# Reshaping a nanobody's contacts with TFB5

The surface this nanobody covers is an exposed strand edge and a neighboring hydrophobic patch formed with two helices. It belongs to TFB5, a subunit of general transcription and DNA repair factor IIH, from Pleosporales fungi.

Target sequence: MVKAVKATLIKCDASIKAMLVDIDSKNGNEYIIEELDEEHLLVKDTKVNELKSRLNQMMKERLKEPESSDSE

Starting nanobody: QVQLVESGGGLVQPGGSLRLSCAASGSDDPIVLMGWYRQAPGEQRESVASMYDDGATYYADSVKGRFTISRDNAKNTVALQMNSLKPEDTAVYYCHAIHRFMGIEFSYWGQGTQVTVSS

Folding the sequences together gives this model.
Amino acid sequence: MVKAVKATLIKCDASIKAMLVDIDSKNGNEYIIEELDEEHLLVKDTKVNELKSRLNQMMKERLKEPESSDSE
Amino acid sequence: QVQLVESGGGLVQPGGSLRLSCAASGSDDPIVLMGWYRQAPGEQRESVASMYDDGATYYADSVKGRFTISRDNAKNTVALQMNSLKPEDTAVYYCHAIHRFMGIEFSYWGQGTQVTVSS
Repeated sequence: MVKAVKATLIKCDASIKAMLVDIDSKNGNEYIIEELDEEHLLVKDTKVNELKSRLNQMMKERLKEPESSDSE
Repeated sequence: QVQLVESGGGLVQPGGSLRLSCAASGSDDPIVLMGWYRQAPGEQRESVASMYDDGATYYADSVKGRFTISRDNAKNTVALQMNSLKPEDTAVYYCHAIHRFMGIEFSYWGQGTQVTVSS
């Protein structure tokens, strides 16, 4: 018996997709069901808001970090 | 989660009219695009009509002049007025919505409502 998981289709450019994949991998792969192509993925419907929250948090942390990385 | 609730389908005679309605709930963000797709048995799902939040519209050639899409952005509802219905309009009609968050488009679908045009 195949258990259906309700999914939300997401379209975004490749750089944003890479960030979402990174977030997913760092959170136990609980958000992404399947990567369909370069600009599309399926996310668990029940996890959409949580994924948005993770992305928003990531962007806030990037904005508050100064240019403290001086190894370059 | 965005939920789409459709209504208004049914059985109608050729030349008749139906009005489909769809309400989106569960999102604080504006819905950028709302519209309708349809799928007849054994065929691919096709776009019927769409409307952006700025009022821009799209209609499939097969429905131009007969169907009119409208939106209430404050209530996140979309309606499709279908006039001069033909047997070839028989299909399951799906409400479709896109919202954007930080450059990401999230696509949502309703459960579908049956429209049958038969004498």

Numbering runs sequentially along each chain, without an antibody scheme. All structures and binding outcomes here are computed, not measured.

The binder's CDR3 pairs with the strand at target Leu9 and Lys11 and lays side chains between target Ile10 and the helix running from Val48 to Met59. CDR1 adds a salt bridge to target Lys52. Each round is made from, and compared with, the best design so far, called the template.

## Round 1: F101L/F106W

F101L/F106W is predicted to diminish binding sharply. In the template, binder Phe101 rests on target Lys52, while Phe106 sits among target Thr8, Ile10, Val48 and Lys52. The variant has no reliable pose. Tryptophan may crowd that site, but either change could be responsible, and neither is kept.

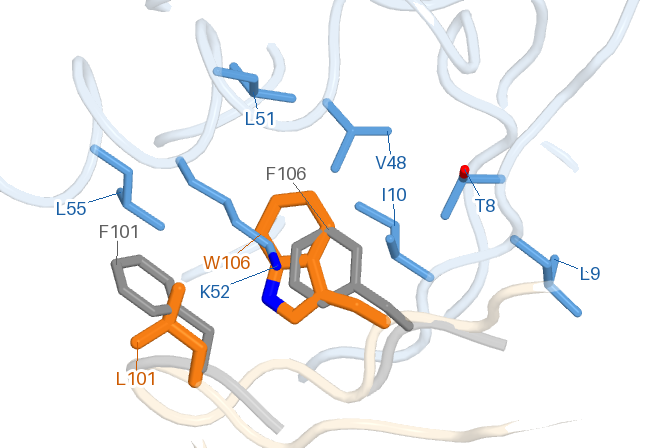
F101L/F106W near target Ile10, Val48 and Lys52, with old side chains gray, new ones orange and target residues blue. The close-ups each come from a single predicted structure, whose polar contacts are dashed; the description keeps to bonds found in a majority of the models.

## Round 2: M102F/E105D

With M102F/E105D, predicted binding is improved, and this becomes the template. Binder Phe102 keeps methionine's contacts with target Asn56 and Met59 but loses Leu55. Asp105 makes the same backbone hydrogen bond to target Lys11 as glutamate did. These contacts don't explain the gain or show which change supplies it.

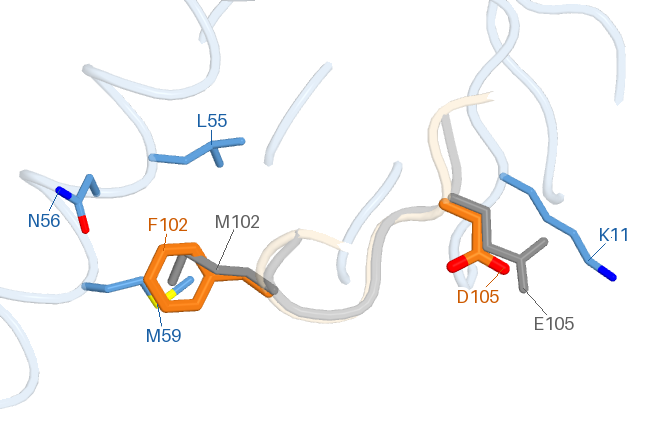
M102F/E105D with target Lys11, Leu55, Asn56 and Met59.

## Round 3: F102L/I104M

F102L/I104M is predicted to boost binding and is carried forward. Binder Leu102 trades target Met59 for Leu55 while keeping Asn56. Met104 retains target Ile10, Ile16 and Leu20, gives up Cys12 and reaches Leu55. Meanwhile, binder Phe101 shifts from target Leu55 to Asn56. The two new aliphatic side chains may fit around Leu55 better, though their contributions aren't separated here.

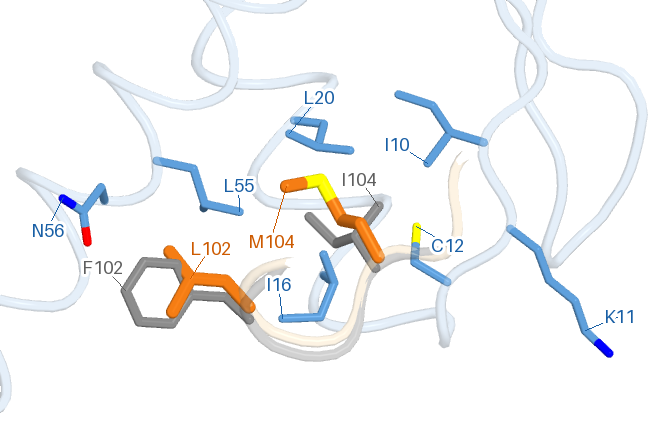
F102L/I104M with target Ile10, Ile16, Leu20, Leu55 and Asn56.

## Round 4: S27L/D105A

S27L/D105A is expected to hurt badly, so the template stays. Binder Ser27 only grazes target Lys52, and Asp105 bonds to target Lys11 through its backbone. Alanine could in principle keep that bond, but no dependable pose emerges to show what goes wrong.

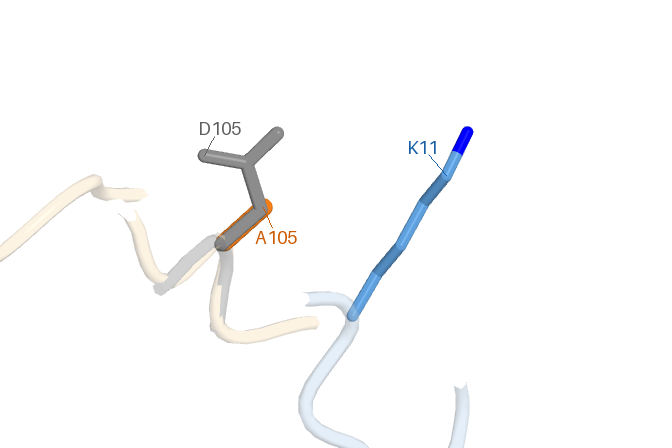
D105A beside target Lys11.

## Round 5: D105G/Y108F

Predicted binding is greatly reduced by D105G/Y108F, which is dropped. Binder Tyr108, which lies against target Thr8, loses its hydroxyl. Glycine may loosen the backbone that pairs with target Lys11, but the variant cannot be placed reliably, so this remains a guess.

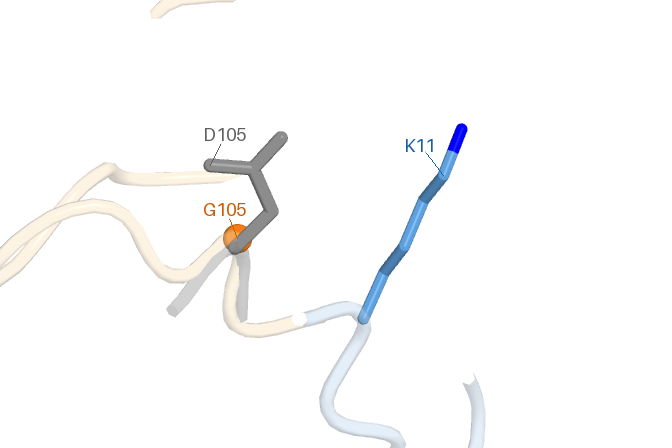
D105G beside target Lys11.

## Round 6: F106W/S107V

F106W/S107V is predicted to diminish binding severely and is set aside. Binder Ser107 normally touches target Leu9 and forms a backbone hydrogen bond with it, next to Phe106's site against target Ile10 and Val48. Both designs containing Trp106 lack a trustworthy pose, which suggests limited room, although each carries a second change.

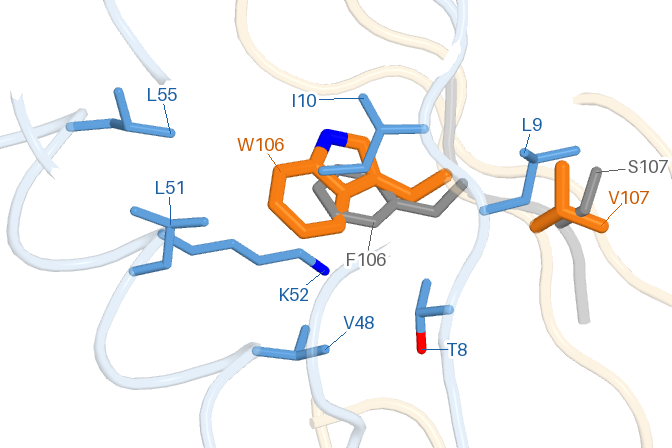
F106W/S107V with target Thr8, Leu9, Ile10, Val48 and Lys52.

## Round 7: F101L/L102R

For F101L/L102R, predicted binding is strongly reduced, and the template stands. Binder Leu101 holds target Lys52 but loses Asn56. Arg102 keeps touching target Asn56 and gains a hydrogen bond to it, while losing the hydrophobic contact with Leu55. The new bond evidently does not offset the pair's costs.

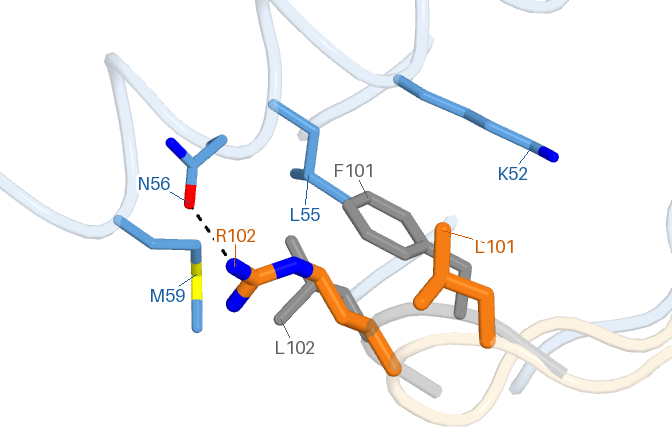
F101L/L102R with target Lys52, Leu55, Asn56 and Met59.

## Round 8: F101L

F101L alone is expected to hurt a great deal and is not kept. Binder Phe101 spans target Lys52 and Asn56, a helical turn apart, whereas leucine reaches only Lys52. The broad ring probably covers this helix face better. This change could account for the losses in rounds 1 and 7, so those say little about Trp106 or Arg102.

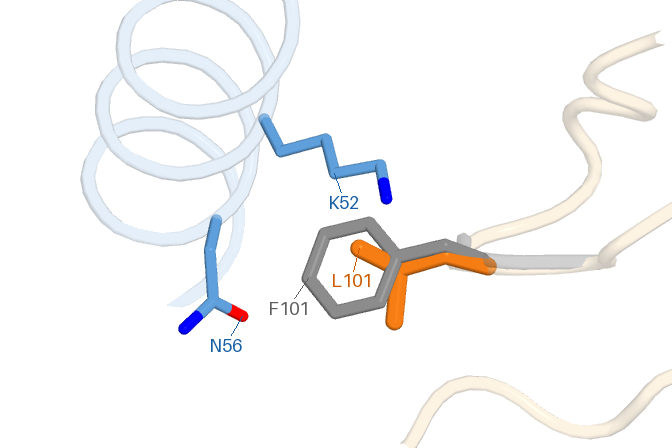
F101L with target Lys52 and Asn56.

## Round 9: D105E/S107L

D105E/S107L is predicted to diminish binding, leaving the template in place. Both binder backbone bonds, to target Lys11 and Leu9, survive, and Leu107 touches Leu9 as serine did. Binder Met104, however, loses target Ile16. The longer side chains may nudge the loop, but neither can be singled out.

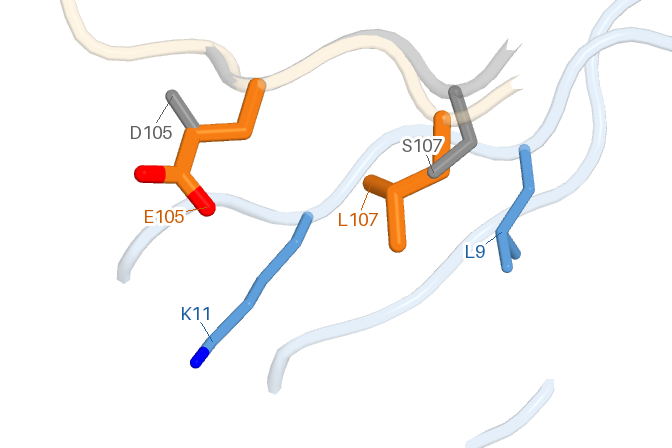
D105E/S107L with target Leu9 and Lys11.

## Round 10: D29G/L102P

Predicted binding is much reduced with D29G/L102P, and the pair is discarded. Glycine removes the charge that binder Asp29 offers target Lys52. Proline replaces the leucine lying on target Leu55 and Asn56 and constrains the backbone. Either could explain why no reliable pose is found.

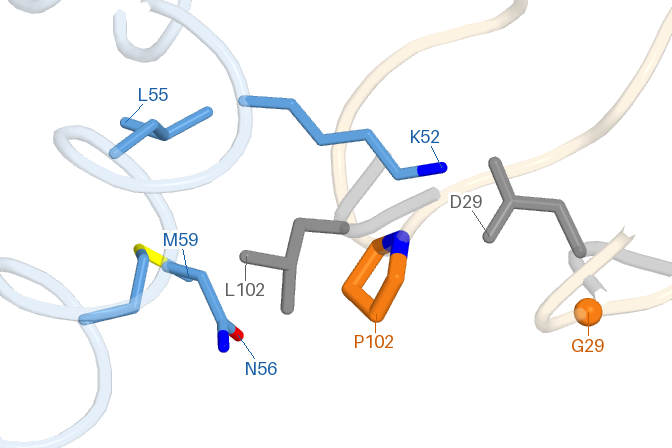
D29G/L102P with target Lys52, Leu55, Asn56 and Met59.

## Round 11: D29E

D29E is expected to hurt substantially, so aspartate stays. Binder Glu29 preserves the salt bridge to target Lys52, and binder His99 gains a hydrogen bond to the same lysine. The contacts therefore don't explain the loss. The extra methylene may make the geometry less favorable, and keeping the charge is apparently not enough.

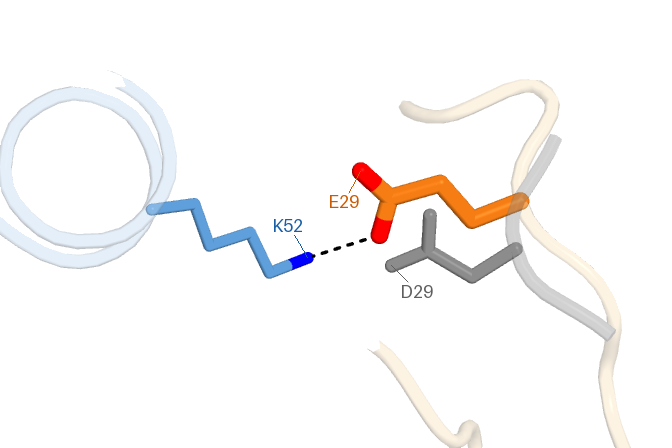
D29E beside target Lys52.

## Round 12: F106I

F106I is predicted to boost binding and joins the template. Binder Ile106 keeps target Ile10, Val48 and Lys52 but no longer touches Thr8, and binder Tyr108 also leaves Thr8. Binder Met104 exchanges target Ile16 for Lys52. A compact, branched side chain may fit between strand and helix better than the ring, letting Met104 settle against the lysine's hydrocarbon stem.

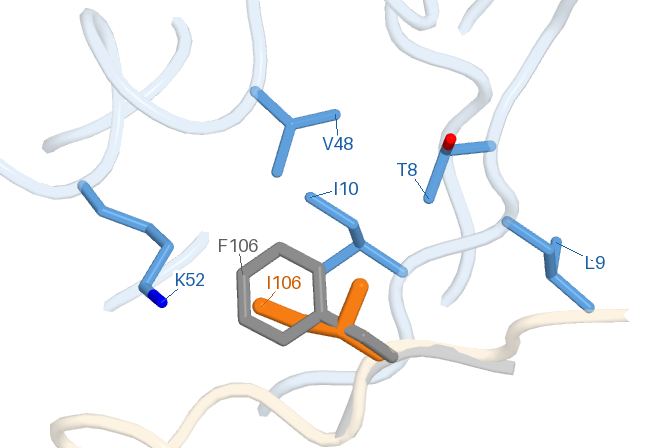
F106I with target Thr8, Ile10, Val48 and Lys52.

## Round 13: M104V/D105V

With M104V/D105V, predicted binding is heavily reduced, and both changes are dropped. Binder Met104 bridges target Ile10, Leu20, Lys52 and Leu55, a span valine may be too short to cover. Val105 also removes the acidic side chain next to target Lys11. The variant's pose is too uncertain to separate these effects.

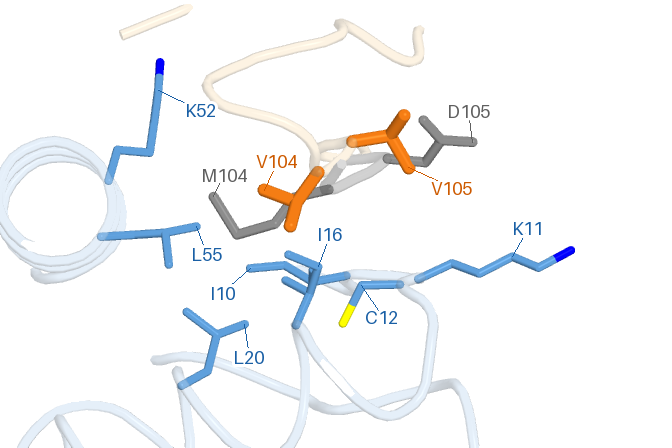
M104V/D105V laid onto the template's pose, with target Ile10, Lys11, Leu20, Lys52 and Leu55.

## Round 14: F101V/D105W

F101V/D105W is predicted to diminish binding markedly and goes no further. It removes the binder's ring from target Lys52 and Asn56 and puts a bulky side chain where the backbone meets target Lys11. There is no dependable pose, but since leucine alone is costly at 101, the still smaller valine is a plausible contributor.

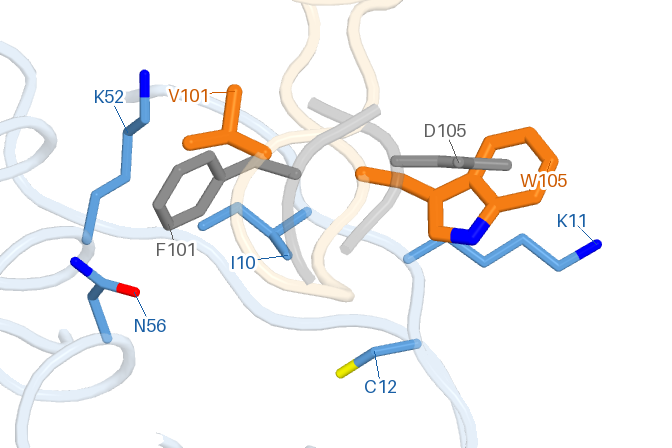
F101V/D105W laid onto the template's pose, with target Lys11, Lys52 and Asn56.

## Round 15: S27A/D105Q

S27A/D105Q is expected to hurt considerably, and the template holds. Binder Gln105 keeps the backbone bond to target Lys11, while Ala27 makes no lasting target contact. Binder Asp29 loses its salt bridge with target Lys52, and Ile106 loses target Val48. Ser27 may help position CDR1, or the charge at 105 may matter.

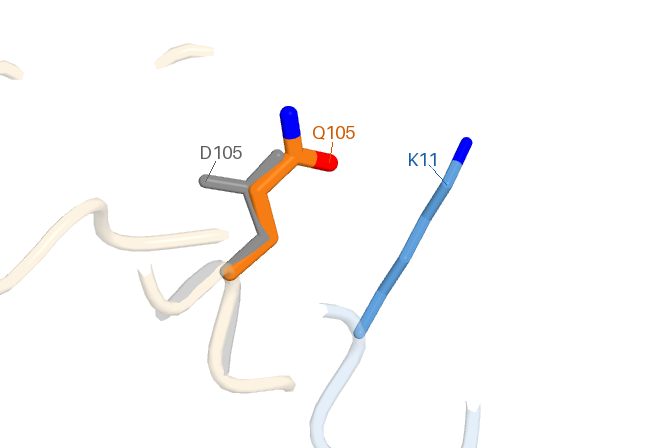
D105Q beside target Lys11.

## Round 16: S27H/F101L

Predicted binding is again greatly reduced with S27H/F101L, which is not adopted. Binder His27 finds no stable contact, Leu101 keeps target Lys52 without reaching Asn56, and Met104 slips off Lys52. Round 8 makes F101L the likely cause, leaving histidine's effect unknown.

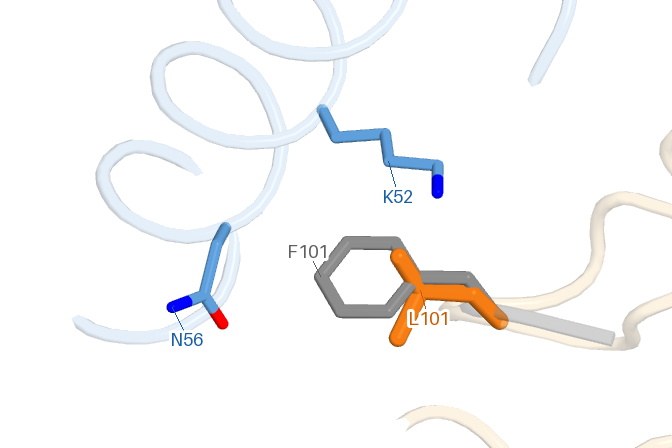
F101L with target Lys52 and Asn56.

## Round 17: I106V

I106V is predicted to diminish binding, so isoleucine remains. One carbon smaller, binder Val106 touches only target Ile10, losing Val48 and Lys52. Binder Met104 loses target Lys52 too. Valine appears too short to connect the strand with the helix.

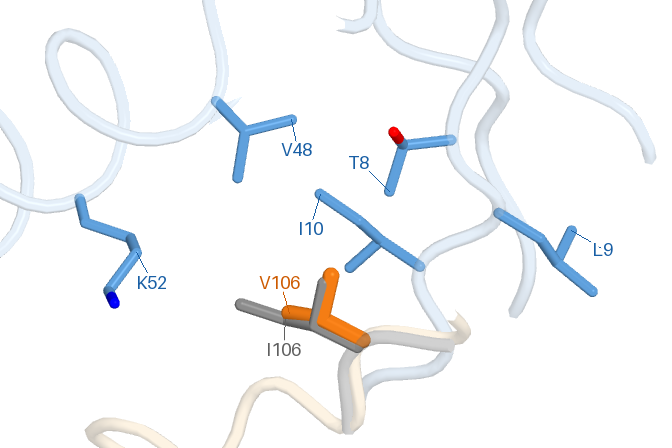
I106V with target Ile10, Val48 and Lys52.

## Round 18: L102F

L102F is expected to hurt, and leucine is retained. Binder Phe102 keeps target Asn56 but trades Leu55 for Met59, while Met104 loses target Lys52. This isolated change suggests that packing toward Leu55 suits the site better, and that leucine contributes to the predicted gain in round 3.

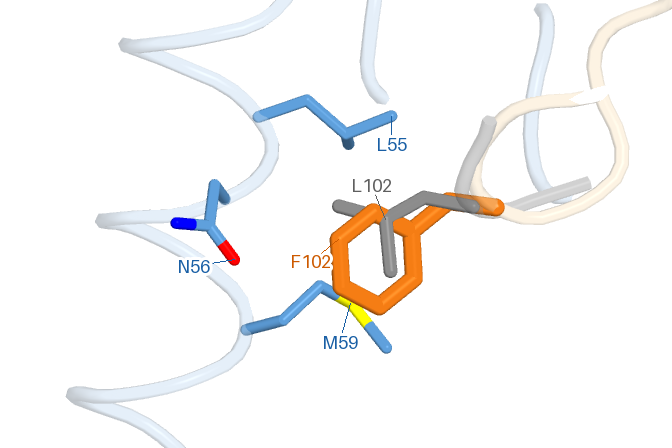
L102F with target Leu55, Asn56 and Met59.

## What this target wants from a binder

The best design is the round 12 template, which differs from the start by M102L/I104M/E105D/F106I. Its modelled interface is confident, and its predicted binding is greatly improved over the starting nanobody.

Final sequence: QVQLVESGGGLVQPGGSLRLSCAASGSDDPIVLMGWYRQAPGEQRESVASMYDDGATYYADSVKGRFTISRDNAKNTVALQMNSLKPEDTAVYYCHAIHRFLGMDISYWGQGTQVTVSS

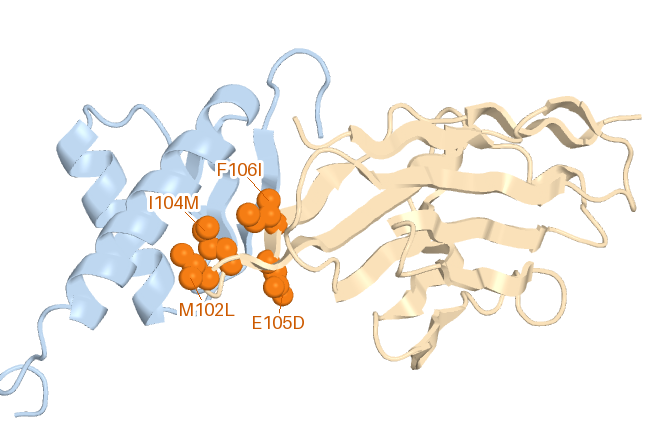
The whole final complex, with the target pale blue, the binder pale orange and side chains that differ from the start as orange spheres.

The predictions favor a CDR3 that pairs with the target strand and fills the adjacent hydrophobic patch with well-sized side chains. Binder Asp105 and Ser107 supply backbone bonds to target Lys11 and Leu9. Every design without an acidic residue at 105 is predicted to fare far worse, although each also carries another change.

On the hydrophobic side, the predictions favor isoleucine at binder position 106, against target Ile10, Val48 and Lys52, and leucine at 102, against target Leu55 and Asn56. Met104 reaches across target Ile10, Leu20, Lys52 and Leu55, though its benefit is never isolated. Target Lys52 is the hub: binder Asp29 meets its charge, while Phe101, Met104 and Ile106 pack around it, with Phe101's ring extending to target Asn56.

The clearest things to avoid in the binder, based on single changes, are leucine at 101 and glutamate at 29, followed by valine at 106 and phenylalanine at 102 or 106. Tryptophan at 106, proline at 102 and replacements for Ser27 or Ser107 are suspect, but appear only in pairs. Even conservative changes can carry a large predicted cost on this surface, so side-chain length and shape deserve as much attention as charge.